# Interface edits in a minibinder against a Moraxella Mor family protein

The binder covered a mostly helical surface of a Moraxella protein from the Mor transcription activator family. Hydrophobic side chains and a flat stretch of alanine and glycine lay there among threonines and charged residues.

Target sequence: MKVDIHTMTHTDTITDMLPEQIKELACLIGLTATLTLVDKFGGLSFEMPHSTNTKNGKWLVRELGADIANVLIDRHKGEKLYINNCDALRVYLRNQALVGAILACMETGTSQHRAIQETAPVFGITERRAYEILKEMTAGKAQLNLF

The 94-residue minibinder met this surface with its second and third helices and the loop preceding helix 2.

Starting sequence: QLSPRRLKRIFLRIIRRALRKSGGAPSNFEQIAEFFEELAKEFVKPAKKLPKGDRARFRPLFLEFLKRLYKFFNSGDDYDFEDFFDDFEAEFLQ

In silico complex, binder last:
Amino acid sequence: MKVDIHTMTHTDTITDMLPEQIKELACLIGLTATLTLVDKFGGLSFEMPHSTNTKNGKWLVRELGADIANVLIDRHKGEKLYINNCDALRVYLRNQALVGAILACMETGTSQHRAIQETAPVFGITERRAYEILKEMTAGKAQLNLF
Amino acid sequence: QLSPRRLKRIFLRIIRRALRKSGGAPSNFEQIAEFFEELAKEFVKPAKKLPKGDRARFRPLFLEFLKRLYKFFNSGDDYDFEDFFDDFEAEFLQ
């Protein structure tokens, strides 16, 4: 038995959870490059260089490629840019992985309670919190068939 | 009845299939999350086809991989997914 995870696309859900600054970057350079920027530079106060020839410019080119680096420089040169770490999205993705793991373990023949007991420590959360997450992420989206 | 070594080889095949369906080696946290989703989907299909006793034996392998993958996902380390997976595979097969 399978549980439907979403009624929306994965990309739409991710975009909706982005801070406004990050949505604007996604419009400028695309979602994939934006998430790479967040992955590599998230939580940093980054001084945007005036060209690709500086230390920070070379760093941008290395991580994002010259085309994207130049777009960022053209838009933001000389700015000190705090790149949001996107904690809400990271928590959502962790929770999505947890729910997937719980449901996958149940398909091996274990109860929901046992599946939660086994998966919650993997993600470093309590059993109570894992149960709440499971209820929250499956409520009103799709029927959960639990044996 | 599957031997432990054959069980591990089948599980590695499940992981590789999930990697292919998620677009290959992930390079950012969102692509790792897509791999998590595909792994859970791919794990369920073969597990349902096995006898009950063999099905249950896959669960600890799945949980161990998830634990290592989650640590990788949250680490600040410089090495990439390919290095992570090579290390996992070497340790997993002995």
């Amino acid at each position: 038995m399978k549980v439907d995870i979403h009624t929306m696309t994965h990309t739409d859900t991710i975009t909706d959870m982005l801070p406004e600054q990050i949505k604007e970057l996604a419009c400028l350079i695309g979602l994939t490059a934006t998430l790479t920027l967040v992955d590599k530079f998230g939580g940093l106060s980054f001084e945007m260089p005036h060209s690709t020839n500086t230390k920070n410019g070379k760093w941008l080119v290395r991580e994002l490629g010259a085309d994207i680096a130049n777009v960022l420089i053209d838009r933001h040169k000389g700015e000190k840019l705090y790149i949001n770490n996107c904690d809400a999205l990271r928590v959502y993705l962790r929770n999505q992985a947890l729910v997937g793991a719980i449901l996958a373990c149940m398909e091996t023949g274990t109860s929901q309670h046992r599946a939660i007991q086994e998966t919650a420590p993997v993600f470093g959360i309590t059993e109570r919190r894992a149960y709440e997450i499971l209820k929250e992420m499956t409520a009103g989206k799709a029927q959960l068939n639990l044996f | 009845q599957l031997s432990p070594r054959r069980l591990k080889r089948i599980f590695l095949r499940i992981i590789r299939r999930a990697l292919r369906k998620s677009g290959g080696a992930p390079s950012n946290f969102e692509q790792i999350a897509e791999f998590f989703e595909e792994l859970a989907k791919e794990f369920v299909k073969p597990a349902k086809k096995l006898p009950k006793g063999d099905r249950a034996r896959f669960r600890p392998l799945f949980l161990e991989f998830l634990k290592r993958l989650y640590k990788f996902f949250n680490s600040g380390d410089d090495y990439d997914f390919e290095d992570f997976f090579d290390d996992f595979e070497a340790e997993f097969l002995q």

Nothing was measured in a laboratory; all structures and outcomes were computed predictions. Each mutant was made from the best design so far, called the current lead, and compared with it.

## 1. R55K and L63H

In binder helix 3, Arg55 grazed target Glu107 and Thr108, while Leu63 rested against target Cys105, Glu118 and Thr119. Predicted binding was far weaker. Lys55 reached Thr108, but His63 kept only Glu118 and the binder shifted. Polar histidine may have filled the leucine site poorly, although neither edit was tested alone.

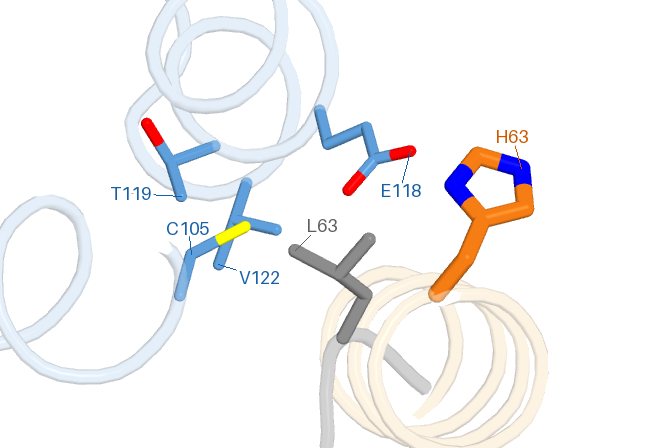
L63H beside target Cys105, Glu118 and Thr119, with the old side chain gray, the new one orange and target residues blue. Throughout, dashed lines are the polar contacts of just the one model drawn; the discussion ignores those that don't recur across predictions.

## 2. S27K and Y70H

The binder's loop residue Ser27 brushed target Asp39, and its Tyr70, in helix 3, lay against target Arg94 and Phe123. The pair greatly weakened predicted binding. Lys27 made only glancing contact, while His70 traded both tyrosine partners for target Val122, hydrogen bonding to its backbone. The smaller ring perhaps could not replace tyrosine's broad aromatic contact.

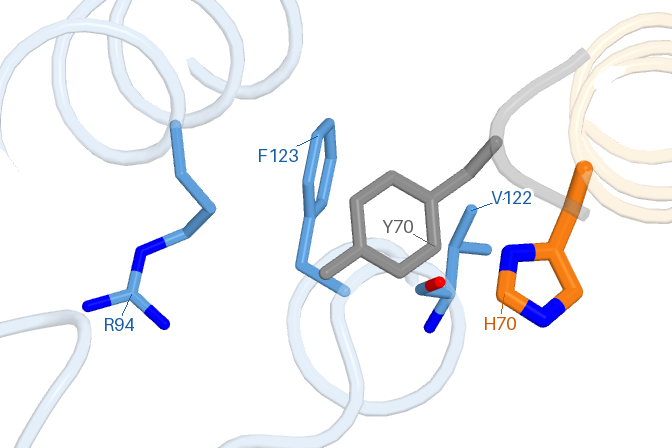
Y70H with target Arg94, Val122 and Phe123.

## 3. L63G

This single edit removed the binder's Leu63 side chain, which touched target Cys105, Glu118 and Thr119. Predicted binding became much weaker, and the binder could not be placed reliably. Glycine offers no side-chain packing and tends to destabilize helices; either effect could have been responsible.

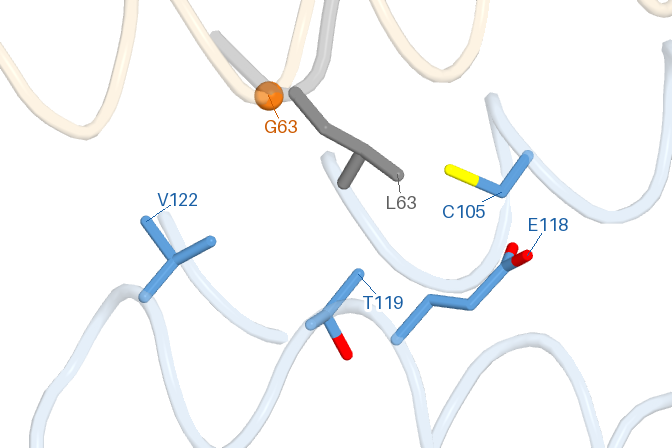
L63G laid onto the lead's pose, near target Cys105, Glu118 and Thr119.

## 4. N28Q and F29N

Binder Asn28, in the loop, touched target Leu35 and Asp39 and hydrogen bonded to Thr36. Binder Phe29 began helix 2 against target Val38, Leu89 and Arg90. The mutant had far weaker predicted binding and no dependable docking position. Putting a small amide on a largely hydrophobic patch was one plausible cause.

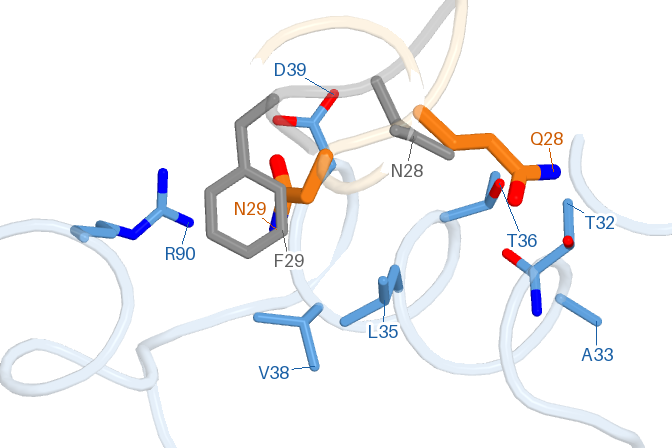
F29N and N28Q laid onto the lead's pose, near target Leu35, Thr36, Val38 and Arg90.

## 5. V44Y and F62I

Val44 of binder helix 2 contacted target Ala104 and Glu107, and Phe62 of helix 3 covered target Ala101, Ala104 and Cys105. Binding was predicted to be much weaker, with the complex's arrangement uncertain. On this flat stretch, tyrosine may have been too bulky, or isoleucine too short.

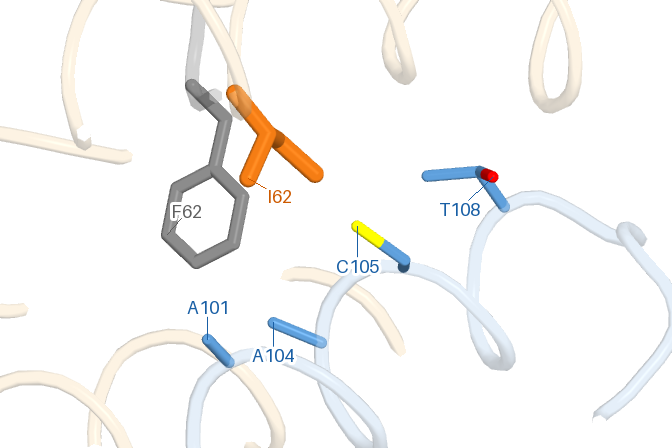
F62I with target Ala101, Ala104 and Cys105.

## 6. E30R and E34K

Two charges were reversed in binder helix 2, where Glu30 touched target Ile14 and Leu35, and Glu34 touched target His10. Far weaker predicted binding followed, without a trustworthy placement. Neither glutamate had formed a salt bridge to the target, so the contacts did not explain the loss.

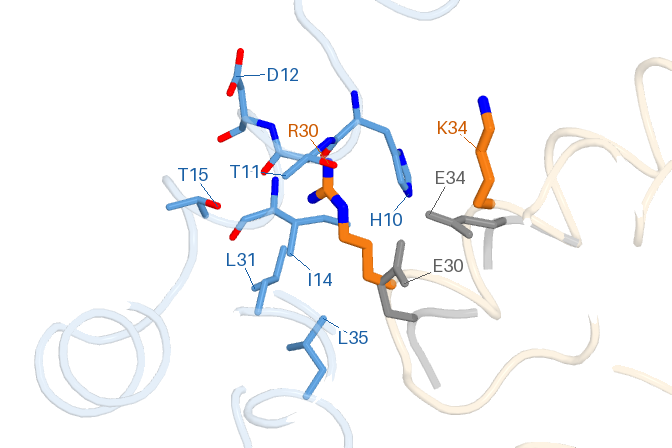
E30R and E34K laid onto the lead's pose, near target His10, Ile14 and Leu35.

## 7. E37Q, F43L and R59Y

In binder helix 2, Glu37 skimmed target His10 and Gln96, and Phe43 met target Ala104 and Thr108. Arg59 of helix 3 touched target Cys105 and Thr110, hydrogen bonded to Thr108 and formed a salt bridge with Glu118. Predicted binding was much weaker, and no clear binding mode emerged. Losing the arginine's charge probably contributed.

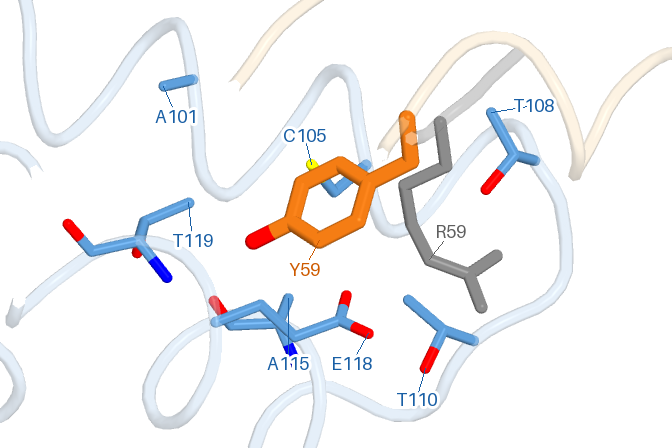
R59Y laid onto the lead's pose, near target Cys105, Thr108 and Glu118.

## 8. A33I, R59L and K67M

Ala33 of binder helix 2 faced target Leu93; in helix 3, Arg59 paired with target Glu118 and Lys67 leaned on target Val122. These edits left predicted binding far weaker and the docking unresolved. Leucine cannot form a salt bridge, again implicating position 59 without isolating it.

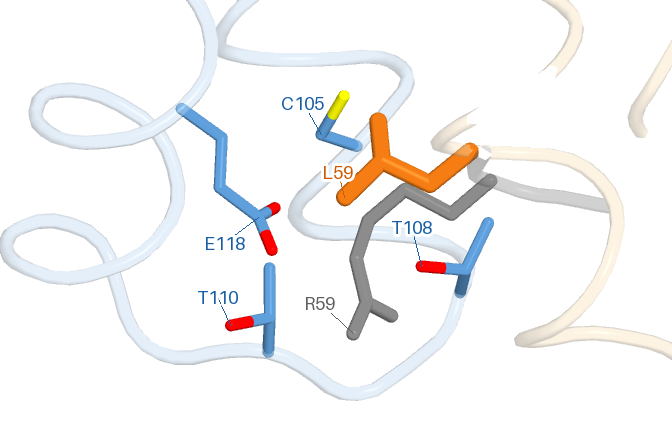
R59L laid onto the lead's pose, near target Thr108, Thr110 and Glu118.

## 9. E37D, K48L and Y70I

Binder Glu37 lightly touched target His10 and Gln96, Lys48 in helix 2 formed a salt bridge with target Glu107, and Tyr70 met target Arg94 and Phe123. The prediction was for much weaker binding, in no reliable orientation. Loss of the aromatic ring, the charge pair or both could have accounted for this.

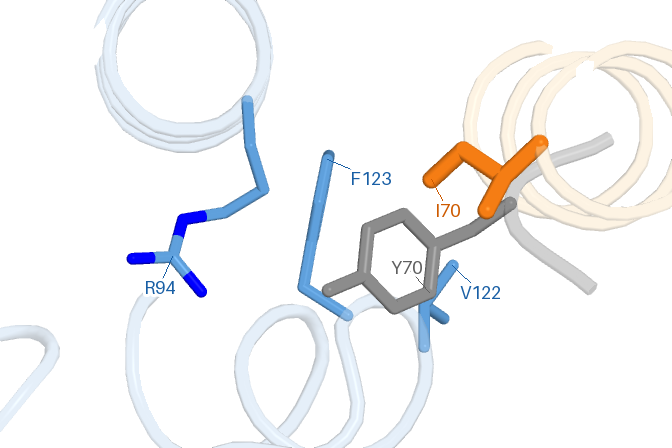
Y70I with target Arg94, Val122 and Phe123.

## 10. A33M, F36Q and K48Y

Along binder helix 2, Ala33 touched target Leu93, Phe36 lay on target Ala97 and Phe123, and Lys48 paired with target Glu107. Predicted binding weakened sharply, leaving the new contacts uncertain. Polar glutamine probably suited the central hydrophobic site poorly, though the other edits may have shared the cost.

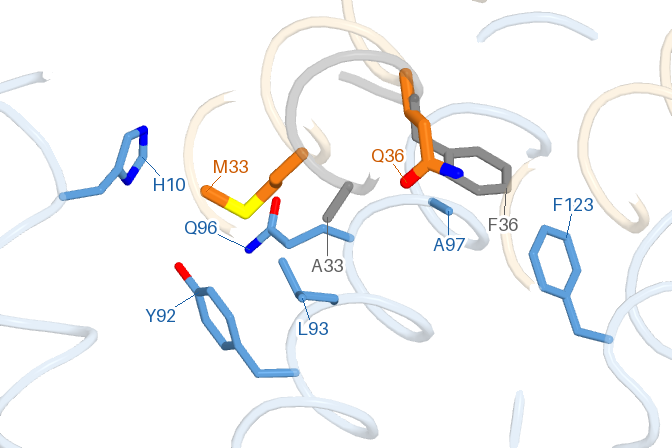
A33M and F36Q with target Leu93, Ala97 and Phe123.

## 11. E30F

The binder's Glu30 held a charge against hydrophobic target Ile14 and Leu35. With phenylalanine there, predicted binding was stronger, and this mutant became the current lead. Phe30 kept both partners and added target Leu93, while the backbone of binder Phe29 gained a hydrogen bond to target Asp39. A nonpolar ring apparently suited this patch better than a carboxylate.

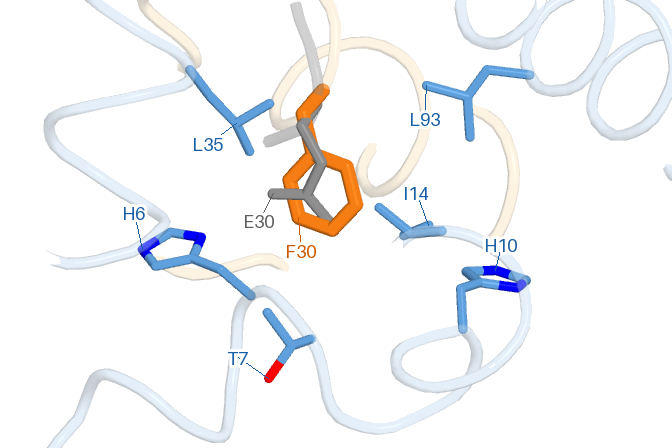
E30F with target Ile14, Leu35 and Leu93.

## 12. F29W and F36Y

Binder Phe29 now touched target Leu35, Val38, Asp39, Leu89, Arg90 and Leu93, and binder Phe36 still met target Ala97 and Phe123. Enlarging both side chains gave weaker predicted binding. Trp29 gained target Cys86 but lost Leu35, Leu89 and the backbone hydrogen bond, and Tyr36 lost Phe123. Either substitution may have disturbed a close fit.

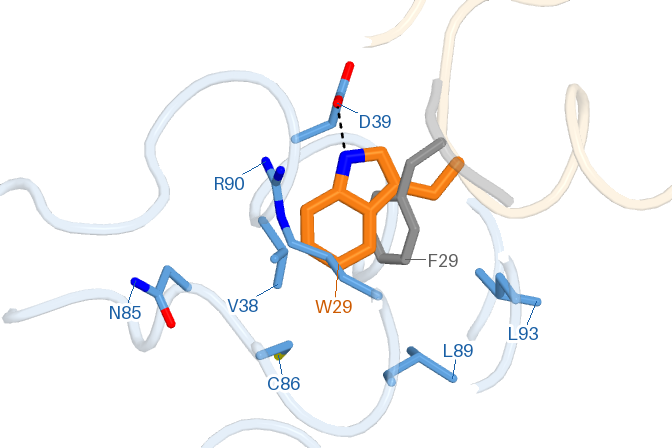
F29W with target Val38, Asp39, Cys86 and Arg90.

## 13. S27D and N28L

In the binder's loop, Ser27 grazed target Asp39 and Lys40, and Asn28 rested on that same aspartate. Predicted binding was far weaker. Both new residues stayed near Asp39, but the binder shifted, and its Phe29 and Phe36 lost target Leu35 and Phe123, respectively. An acid and a hydrophobic group were probably poor neighbors for the target's carboxylate.

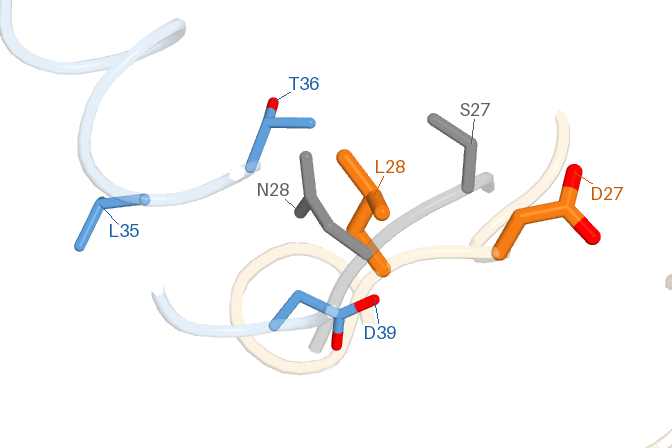
N28L and S27D with target Leu35, Thr36 and Asp39.

## 14. A40M

Ala40 of binder helix 2 sat over target Gly100. Predicted binding was essentially unchanged, and the edit was not kept. Met40 also reached target Ala101, while binder Phe29 lost its packing against target Asp39. The site seemed to tolerate a longer side chain without rewarding it.

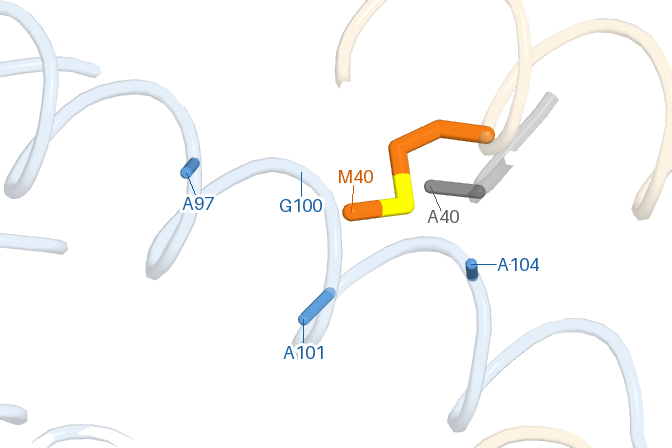
A40M with target Gly100 and Ala101.

## 15. R59Q and L63P

Binder Arg59 touched target Cys105 and formed a salt bridge with Glu118, which binder Leu63 also contacted. Much weaker binding was predicted. Gln59 hydrogen bonded to target Thr110 instead, Pro63 met Cys105 and Glu118, and binder Lys67 lost target Val122. The missing charge pair and a proline within helix 3 were both plausible causes.

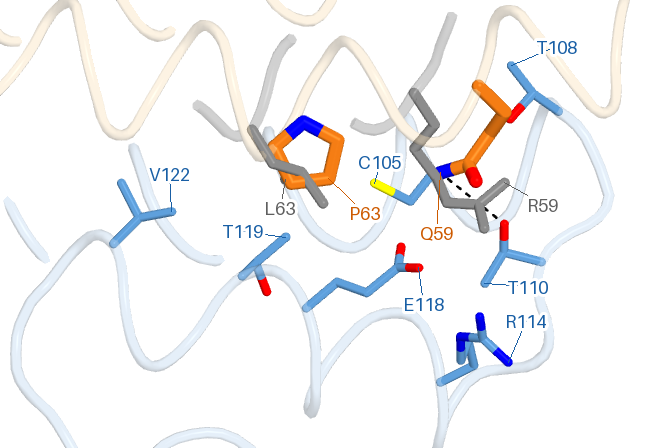
R59Q and L63P with target Cys105, Thr110 and Glu118.

## 16. A33L and F43Y

In binder helix 2, Ala33 contacted target Leu93, and Phe43 contacted target Thr108. Predicted binding grew stronger, so both edits joined E30F in the current lead. Leu33 added target Arg94, whereas Tyr43 only skimmed the surface. Binder Phe30 also took over packing against target Val38 and Asp39 from its neighbor Phe29. Better filling by leucine was a likely reason, but the edits were not separated.

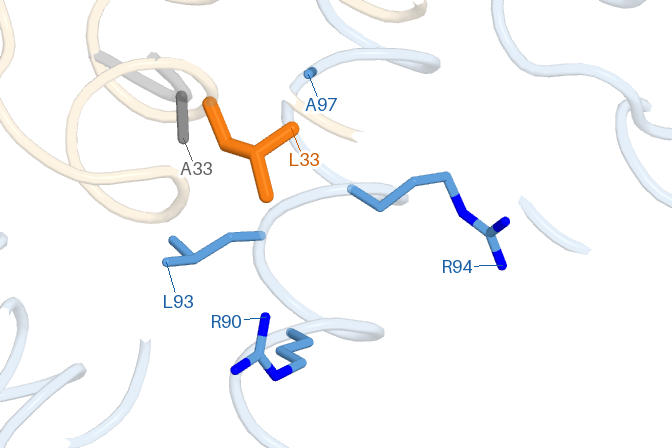
A33L with target Arg90, Leu93 and Arg94.

## 17. S27K, F29K and L66I

Binder Ser27 brushed target Thr32 and Thr36, Phe29 retained only its backbone hydrogen bond to target Asp39, and Leu66 in helix 3 grazed target Ala101 and Val122. The mutant showed stronger predicted binding and became the current lead. Lys27 stayed peripheral, Lys29 kept the hydrogen bond and settled against Asp39, and Ile66 engaged Val122. With binder Phe30 covering the hydrophobic patch, position 29 may have been free to offer a positive charge near the aspartate, though no single edit could be credited.

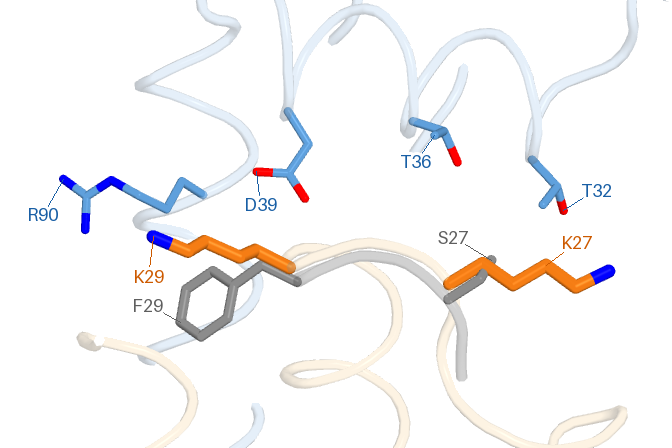
F29K and S27K with target Thr32, Thr36 and Asp39.

## 18. K27R and K41P

Binder Lys27 lightly touched target Thr32 and Thr36, while Lys41 in binder helix 2 had no consistent target partner. Predicted binding was weaker, and the lead stood. Arg27 hydrogen bonded to the backbone of target Glu63, and Pro41 remained out of contact. Binder Lys48 gained a salt bridge to target Glu107, but binder Phe36 and Phe62 lost target Ala97 and Ala101, respectively, perhaps because proline distorted the helix.

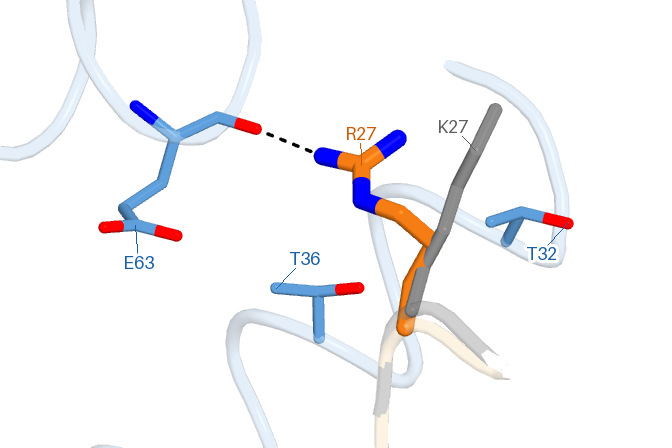
K27R with target Thr32, Thr36 and Glu63.

## The final design and the target's preferences

The best design was mutant 17, carrying S27K, F29K, E30F, A33L, F43Y and L66I. Its interface was modelled with confidence, and its predicted binding was far stronger than that of the starting design.

Final sequence: QLSPRRLKRIFLRIIRRALRKSGGAPKNKFQILEFFEELAKEYVKPAKKLPKGDRARFRPLFLEFIKRLYKFFNSGDDYDFEDFFDDFEAEFLQ

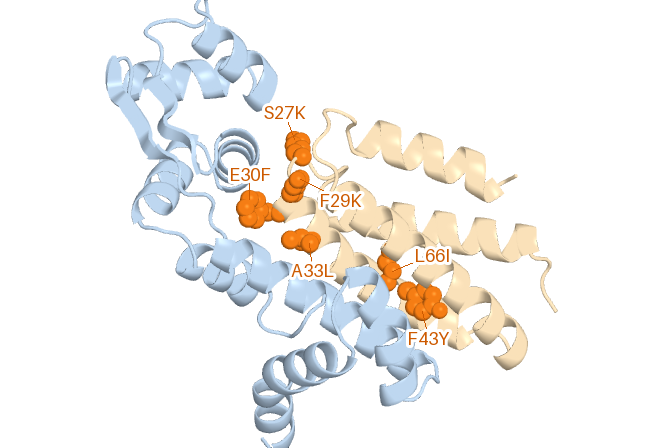
The final complex, with the target pale blue, the binder pale orange and side chains that differ from the start as orange spheres.

The predictions favored a hydrophobic face on binder helix 2. The clearest evidence was for Phe30, which finally lay among target Leu35, Val38, Leu89 and Leu93. Beside it, binder Leu33 covered target Arg90, Leu93 and Arg94, and binder Phe36 covered target Ala97 and Phe123. Polar residues suited the edge by target Thr36 and Asp39, where the binder placed Asn28 and, once Phe30 held the patch, Lys29.

On binder helix 3, the favored designs kept a positive Arg59 opposite target Glu118, a nonpolar Leu63 beside it, aromatic Phe62 over target Ala101 and Cys105, and aromatic Tyr70 against target Arg94 and Phe123. Binder Ile66 added nonpolar contact with target Val122. Of these positions, only 63 was tested alone, so the other preferences remained inferences from combined edits.

With the same caution, the predictions argued against glycine or proline within the binding helices, removal of the charge at position 59, smaller or more polar replacements for the rings at 36, 62 and 70, and an acidic residue beside target Asp39.